# Designing a three-helix binder against YopX protein

The target is YopX protein, with this sequence: MEKKKRRVKVITKKWIQPQGSGGKFIDFEFEGMFHCWGNEAVEAGESGFGNFTIGIVEDQDGQIHTINPNHIKFIN

The starting binder, a 75-residue minibinder and the first baseline, has this sequence: SKAERATVKKALKMIKQLRDYIKKNGKDPKALKNAEKLLENAANFIYKAPALSSAKKDYYGFQALAIVEKFEASQ

Predicted starting complex, target first:
């Protein structure tokens, strides 16, 4: 039996630097298909590494994104 | 990698500097503007860093953003 991938809406922010500015975060949204949860190993400070959870999401163009769970909204 | 570790060390230092600034100066009427400038500096460094993956850029960048957003909400 084929497993269904769940539809998601990604609601996140993106850093941009328009010409003549120091930069800003803007809202960024897209819809896609959720593949699975993953982990990213990160240095949490001088004492060692930690992990944070990411969602592996494919957009409508087939591009894979790694997204913070807080920015993923499952739909239907 | 060695380049990634150096980049991460600097990103964490900038985030700590931002956090420490707000802790020490949170009552200054210019503190939000100054914190926003520190955020801008941190984000420009983080998001231009070739040694960080996209997920890691967001990990550190959103930490810095959250610090300023929490401070702004507390005003």
């Amino acid at each position: 039996m084929e497993k269904k991938k769940r539809r998601v809406k990604v609601i996140t922010k993106k850093w941009i630097q328009p010409q003549g500015s120091g930069g800003k975060f803007i809202d960024f949204e897209f819809e896609g298909m959720f593949h699975c949860w993953g982990n990213e190993a990160v240095e949490a400070g001088e004492s060692g590494f930690g992990n944070f959870t990411i969602g592996i999401v494919e957009d409508q163009d087939g591009q894979i994104h790694t997204i913070n769970p807080n920015h993923i909204k499952f739909i239907n | 990698s060695k380049a990634e570790r150096a980049t991460v060390k600097k990103a964490l230092k900038m985030i700590k500097q931002l956090r420490d600034y707000i802790k020490k100066n949170g009552k200054d009427p210019k503190a939000l503007k100054n914190a926003e400038k520190l955020l801008e500096n941190a984000a420009n460094f983080i998001y231009k860093a070739p040694a960080l993956s996209s997920a890691k850029k967001d990990y550190y960048g959103f930490q810095a953003l959250a610090i300023v957003e929490k401070f702004e909400a507390s005003q």

Every structure and every change in binding described here is computed; none has been measured in a laboratory.

## The three helices against the target's strands

Problem: What happens when the binder takes E40->K on helix 2 and L65->K on helix 3 together?

Solution: Predicted binding is unchanged, so the baseline stays. Binder E40 packs on target W15 and G22 and hydrogen-bonds to the backbone of G22 and G23; K40 keeps only the packing. L65 packs on target K13 and F25, while K65 keeps F25 but puts a like charge near K13. New contacts between the binder's S54 and A55 and target T66 may offset these losses.

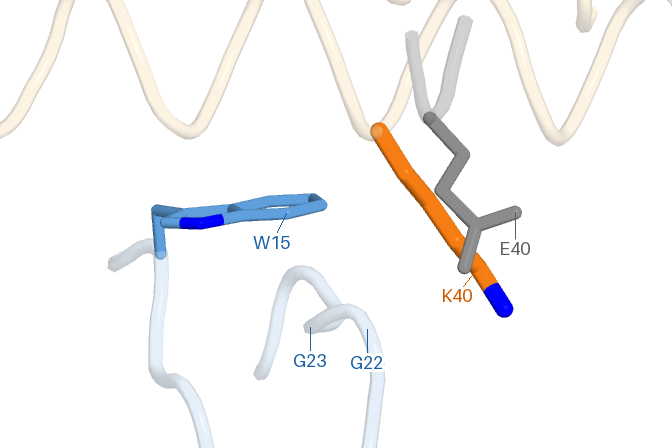
Close-up of E40->K near target W15, G22 and G23, with the old side chain gray, the new one orange and the target's residues blue. The close-ups each come from a single predicted structure, whose polar contacts are dashed; the text goes by what most predictions agree on, which may be fewer bonds.

Problem: How does the baseline respond to V8->K on helix 1 with Y59->M on helix 3?

Solution: The pair is predicted to impair binding, and the baseline is kept. V8 packs on target E43; K8 instead hydrogen-bonds to that residue's backbone, and the binder's R5 gains a salt bridge with E43. Y59 packs on target V42 and F52, but M59 makes only slight contact with F52. The lost packing at 59 is a likely contributor, though the two changes are not separated.

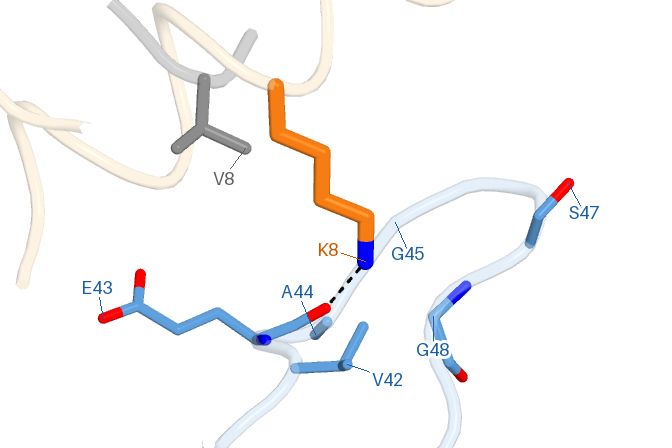
Close-up of V8->K, with target V42, E43, A44, G45, S47 and G48 drawn.

Problem: What do E40->L on helix 2 and Y59->E on helix 3 do as a pair?

Solution: They are predicted to destabilize the complex strongly, so neither is carried forward. The model gives no trustworthy placement for this design, so its new contacts cannot be read. At stake are binder E40's polar contacts with the G22 and G23 loop and Y59's packing on V42 and F52. Leucine cannot replace those hydrogen bonds, and E59 brings a negative charge to a side of the target that holds E43 and E46; either could plausibly matter.

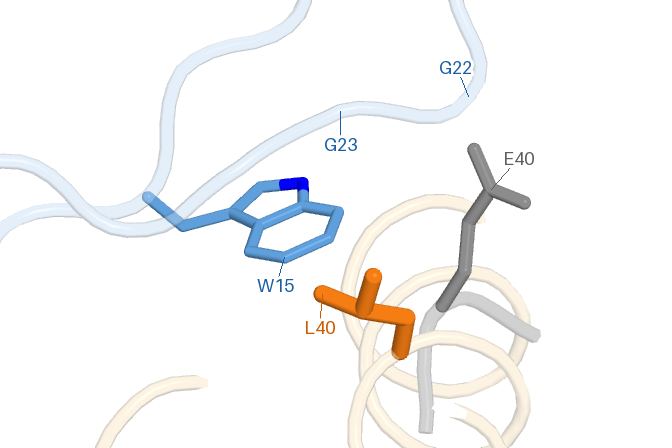
Close-up of E40->L, with target W15, G22 and G23 drawn.

Problem: What follows from F62->A and E69->V, both on helix 3?

Solution: Predicted binding is greatly reduced, and the baseline stands. F62 packs on target K13, F25 and H71, whereas E69 makes only a marginal contact with K13. The new pose is too uncertain to show what replaces them. Alanine is far smaller than phenylalanine, so a lost aromatic contact is a reasonable inference, but E69->V may also contribute.

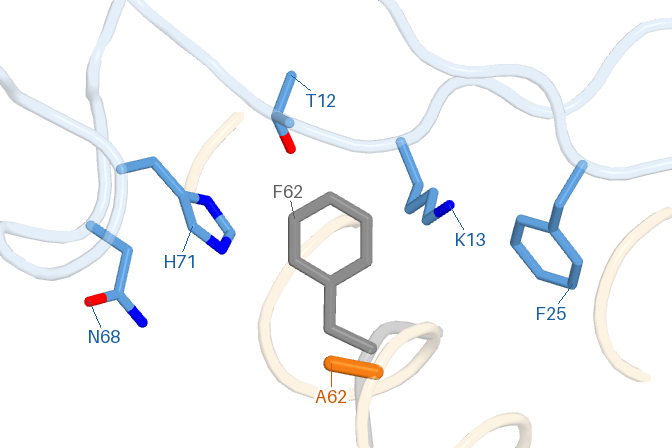
Close-up of F62->A, with target T12, K13, F25, N68 and H71 drawn.

## The ends of the binder and the middle of helix 3

Problem: What do E4->V on helix 1 and E69->K on helix 3 do together?

Solution: This design is predicted to improve binding and becomes the new baseline. Neither position holds a steady contact with the target, before or after. Elsewhere, binder S54 and A55 gain backbone hydrogen bonds to target T66, while binder E40 loses its hydrogen bonds to the G22 and G23 backbone. The contacts do not clearly explain the gain, nor show which change supplies it.

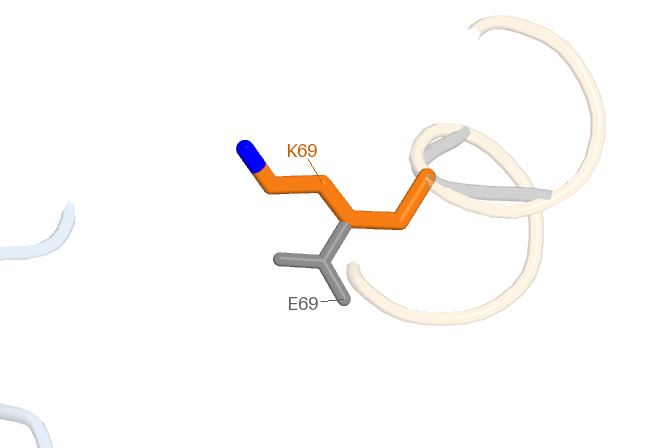
Close-up of E69->K, with the old binder laid onto the new pose and no target residue close enough to be drawn.

Problem: Can the new baseline take K16->I on helix 1 with Y59->E on helix 3?

Solution: The pair is predicted to destabilize the complex strongly, and the baseline is unchanged. Position 16 has no steady contact with the target either way. Y59 loses its packing on V42 and F52, E59 finds no steady partner, and the whole binder shifts, taking V8 and L12 away from target E43. A negative charge near acidic target residues may be part of the cause.

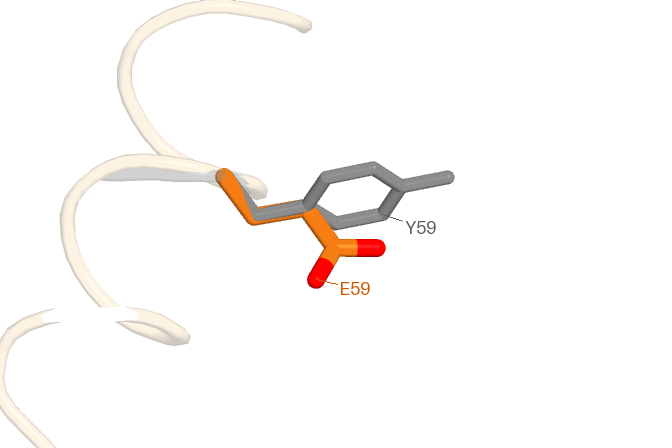
Close-up of Y59->E, with the old binder laid onto the new pose and no target residue close enough to be drawn.

Problem: What happens to helix 3 with A55->L and Y59->H?

Solution: Predicted binding is much reduced, so both changes are dropped. A55 packs on target E40, F52 and T66 and hydrogen-bonds to T66 through its backbone. L55 still packs on E40 and reaches I54, but loses F52, T66 and those hydrogen bonds. H59 keeps F52 and loses V42. The larger leucine may disturb a close fit, though histidine's share is unknown.

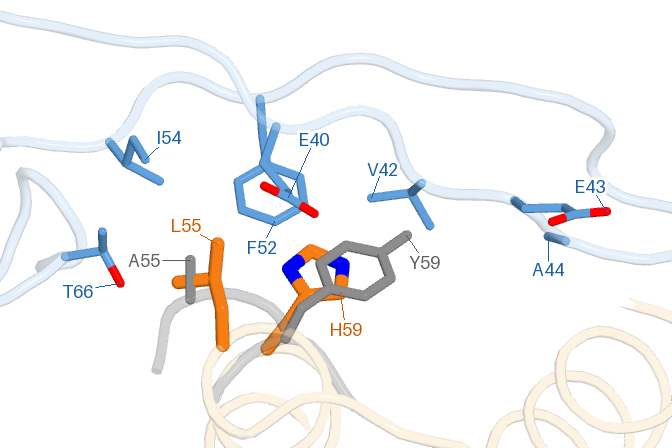
Close-up of A55->L/Y59->H, with target E40, V42, E43, A44, F52, I54 and T66 drawn.

## Helix 2 over W15 and F25

Problem: Does a large aromatic side chain suit the middle of helix 2, as in A43->Y?

Solution: This single change is expected to hurt binding badly, and the baseline remains. Both A43 and Y43 pack on target W15 and F25. Around Y43, however, binder E40 loses its packing on W15, and N44 loses its hydrogen bond to Q17. The likely reason is size: tyrosine needs room that alanine does not.

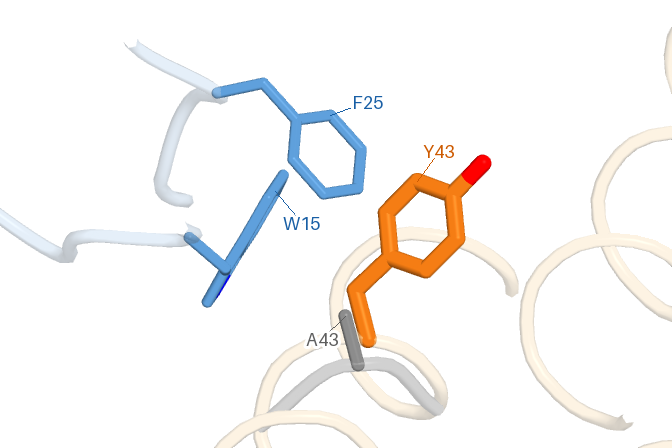
Close-up of A43->Y, with target W15 and F25 drawn.

Problem: What is the effect of E40->D/A43->R on the same helix?

Solution: The complex is predicted to be strongly destabilized, and the baseline is retained. D40 keeps its packing on target G22 but loses W15, as expected of a shorter side chain. R43 keeps W15 but loses F25, and N44's hydrogen bond to Q17 disappears as well. Arginine's bulk and charge may suit this aromatic spot poorly, but the pair cannot assign blame.

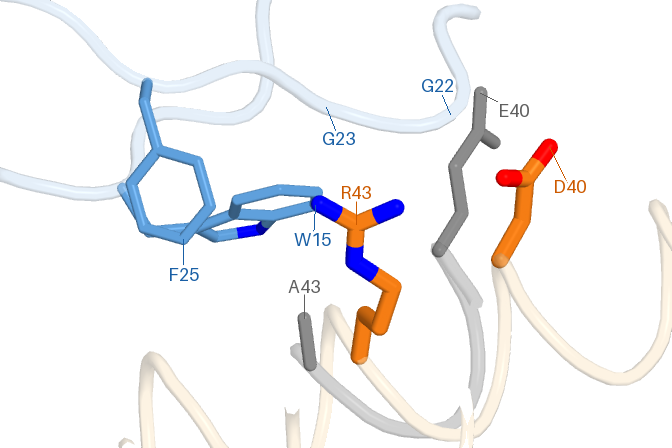
Close-up of E40->D/A43->R, with target W15, G22, G23 and F25 drawn.

## The start of helix 3, beside T66 and E40

Problem: What does S54->W do at the first turn of helix 3?

Solution: It is predicted to impair binding, so S54 stays. S54 packs on target T66 and hydrogen-bonds to it through its own backbone. W54 loses both, leaving only a glancing contact. The bulk of tryptophan is a plausible cause.

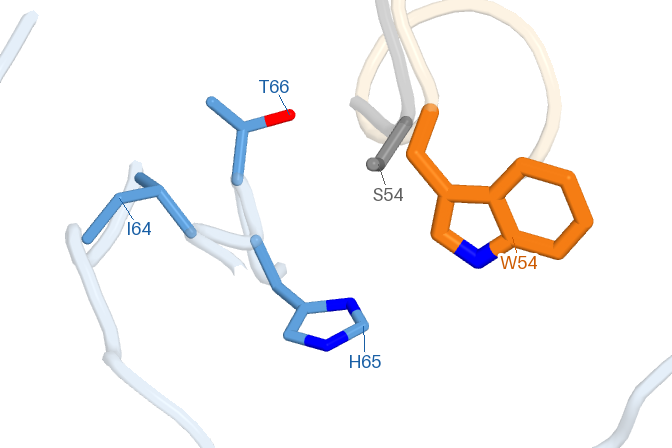
Close-up of S54->W, with target I64, H65 and T66 drawn.

Problem: Does tyrosine fare differently there, when S54->Y comes with G61->N?

Solution: Predicted binding is greatly reduced, and the baseline holds. S54's contacts with target T66 are the ones at risk; G61 only grazes F25. The modelled pose is too uncertain to read new contacts. Tyrosine, like tryptophan, is much larger than serine, but G61->N could share the blame.

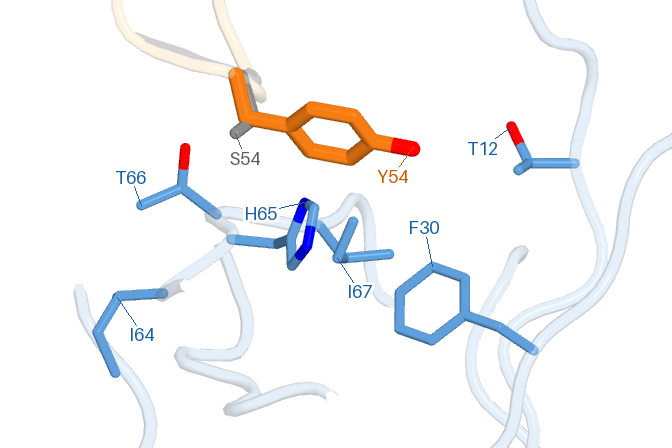
Close-up of S54->Y laid onto the earlier design's pose, with target T12, F30, I64, H65, T66 and I67 drawn.

Problem: Can an aromatic replace the lysine in K56->Y?

Solution: The change is expected to hurt, and K56 is kept. K56 forms a salt bridge with target E40 and hydrogen-bonds to the backbone of A41. Y56 keeps the hydrogen bond and adds packing on V42 and F52, but it cannot form the salt bridge. The loss of that charge pairing is a likely reason; backbone hydrogen bonds from S54 and A55 to T66 vanish too.

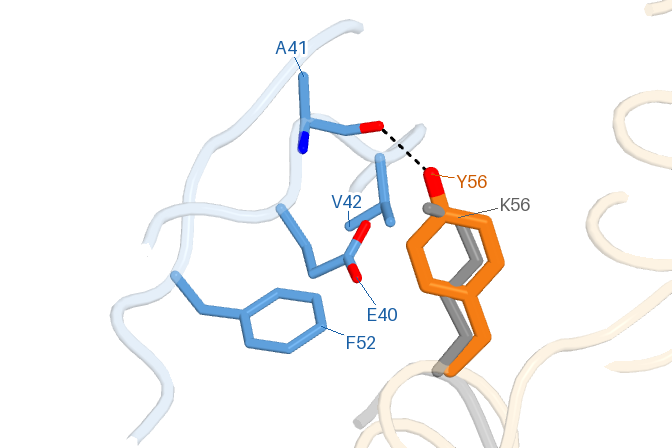
Close-up of K56->Y, with target E40, A41, V42 and F52 drawn.

## Helix 2 near Q17, and A55 on helix 3

Problem: What does K48->Y do near the end of helix 2?

Solution: Predicted binding is reduced, so the baseline is unchanged. K48 hydrogen-bonds to target Q17; Y48 packs on Q17 and W15 instead. Farther away, S54 and A55 lose backbone hydrogen bonds to T66. The local contacts alone do not explain the result.

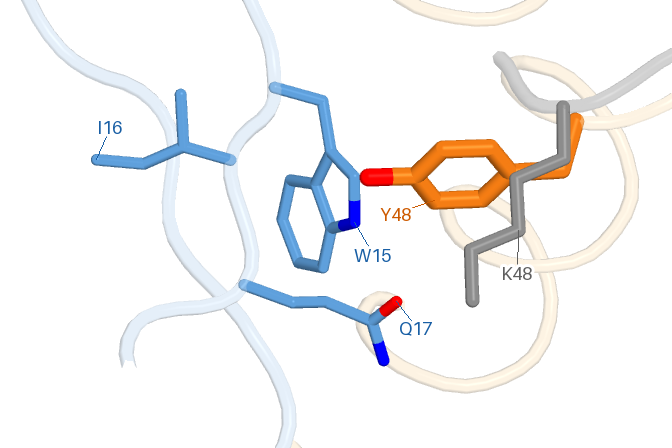
Close-up of K48->Y, with target W15, I16 and Q17 drawn.

Problem: How does the baseline take A43->I on helix 2 with A55->N on helix 3?

Solution: The pair is predicted to destabilize the complex strongly and is not kept. I43 still packs on target W15 and F25, but its neighbours N44 and Y47 lose their packing on W15. N55 keeps the backbone hydrogen bonds to T66 and gains one to target E40, yet loses F52. Both side chains are larger than alanine, so crowding is a fair inference at either site.

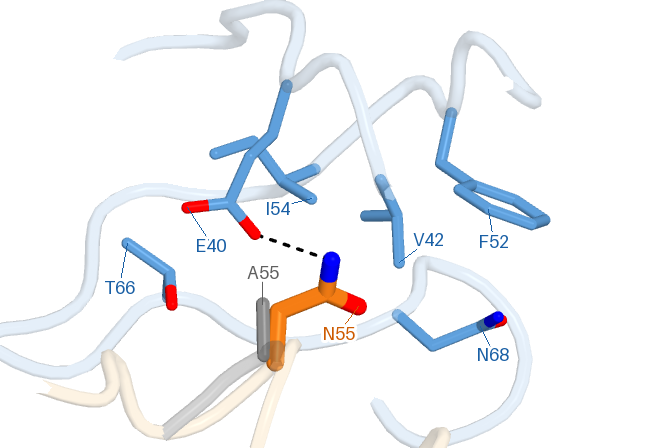
Close-up of A55->N, with target E40, V42, F52, I54, T66 and N68 drawn.

## The middle of helix 3, beside V42, E46 and F52

Problem: What if position 59 carries a positive charge, through Y59->R alone?

Solution: It is predicted to stabilize the complex, and R59 joins the baseline. Y59 packs on target V42 and F52; R59 keeps F52, gives up V42 and forms a salt bridge with E46. Opposite charges probably favor arginine here. The Y60 hydrogen bond to the E43 backbone is lost along the way.

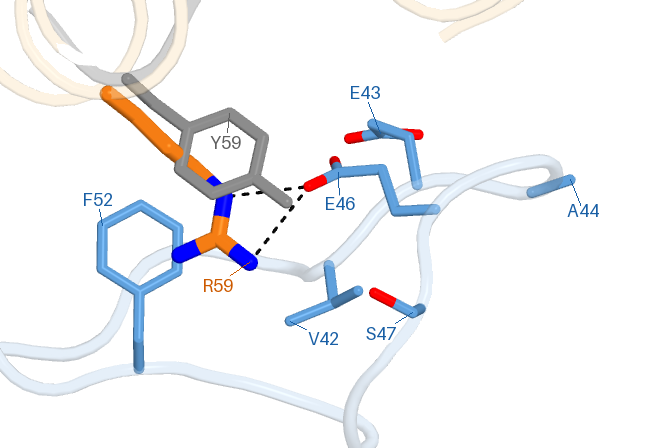
Close-up of Y59->R, with target V42, E43, A44, E46, S47 and F52 drawn.

## Helix 1 beside G45 and E46, and position 54 again

Problem: Does L12->K on helix 1 suit the same acidic side of the target?

Solution: Alone, it is predicted to impair binding, so L12 stays. L12 packs on target G45 and E46, whereas K12 has only a faint contact with E43. The lost packing probably outweighs a charge that finds no firm partner.

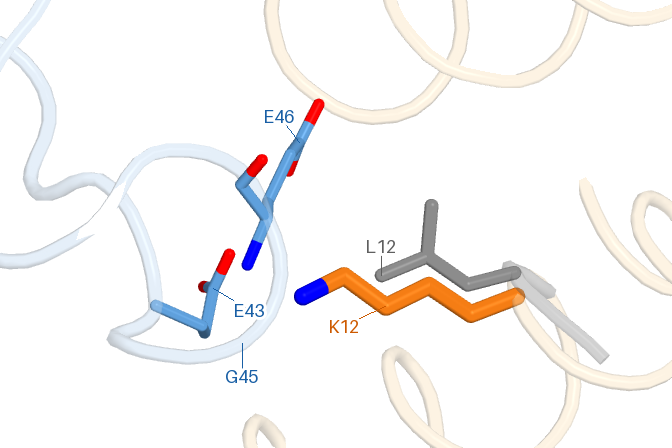
Close-up of L12->K, with target E43, G45 and E46 drawn.

Problem: What changes when L12->K is joined by S54->P on helix 3?

Solution: Predicted binding is improved, and the pair enters the baseline. K12 again makes only a faint contact with E43, and P54 barely meets T66, where S54 packs and hydrogen-bonds through its backbone. A55 loses its backbone hydrogen bonds to T66, while R5 gains packing on E43 and K56 on F52. Since L12->K alone is unfavorable, S54->P appears to make the difference in this pairing, but the contacts do not say why.

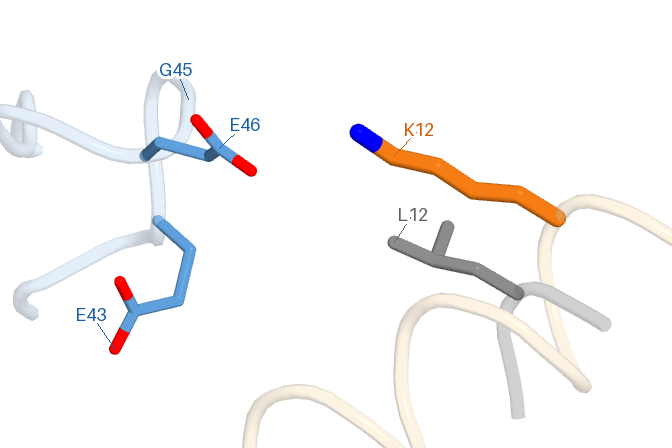
Close-up of L12->K in the design that also carries S54->P, with target E43, G45 and E46 drawn.

## The whole interface

The overall best design carries E4->V, L12->K, S54->P, Y59->R and E69->K, and its predicted binding is much improved over the start: SKAVRATVKKAKKMIKQLRDYIKKNGKDPKALKNAEKLLENAANFIYKAPALSPAKKDRYGFQALAIVKKFEASQ

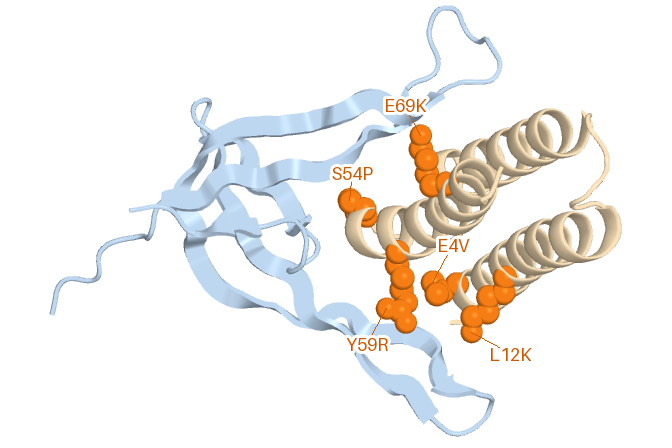
The whole final complex, with the target pale blue, the binder pale orange and the side chains that differ from the start shown as orange spheres.

## What this target wants from a binder

The predictions favor a small residue at 43, where alanine sits against target W15 and F25; tyrosine alone does badly, and arginine and isoleucine do badly in pairs. Around it, N44 supplies hydrogen bonds to W15, Q17 and the G22 backbone, and Y47 adds aromatic packing. Binder E40 also serves the G22 loop, although lysine there, paired with L65->K, leaves predicted binding unchanged.

On helix 3, a positive charge suits position 56, facing target E40, and position 59, near E46. At 59, glutamate appears only in strongly unfavorable pairs. A55 seems best kept small, though its larger replacements were tried only alongside other changes. F62 offers aromatic packing on K13, F25 and H71, and its loss is a risk even if the evidence is a pair.

Position 54 is best kept free of large aromatics, while proline is favorable together with K12. That last case also carries a caution: L12->K hurts alone and belongs to a better design in company, so a change is best judged in the background where it will be used.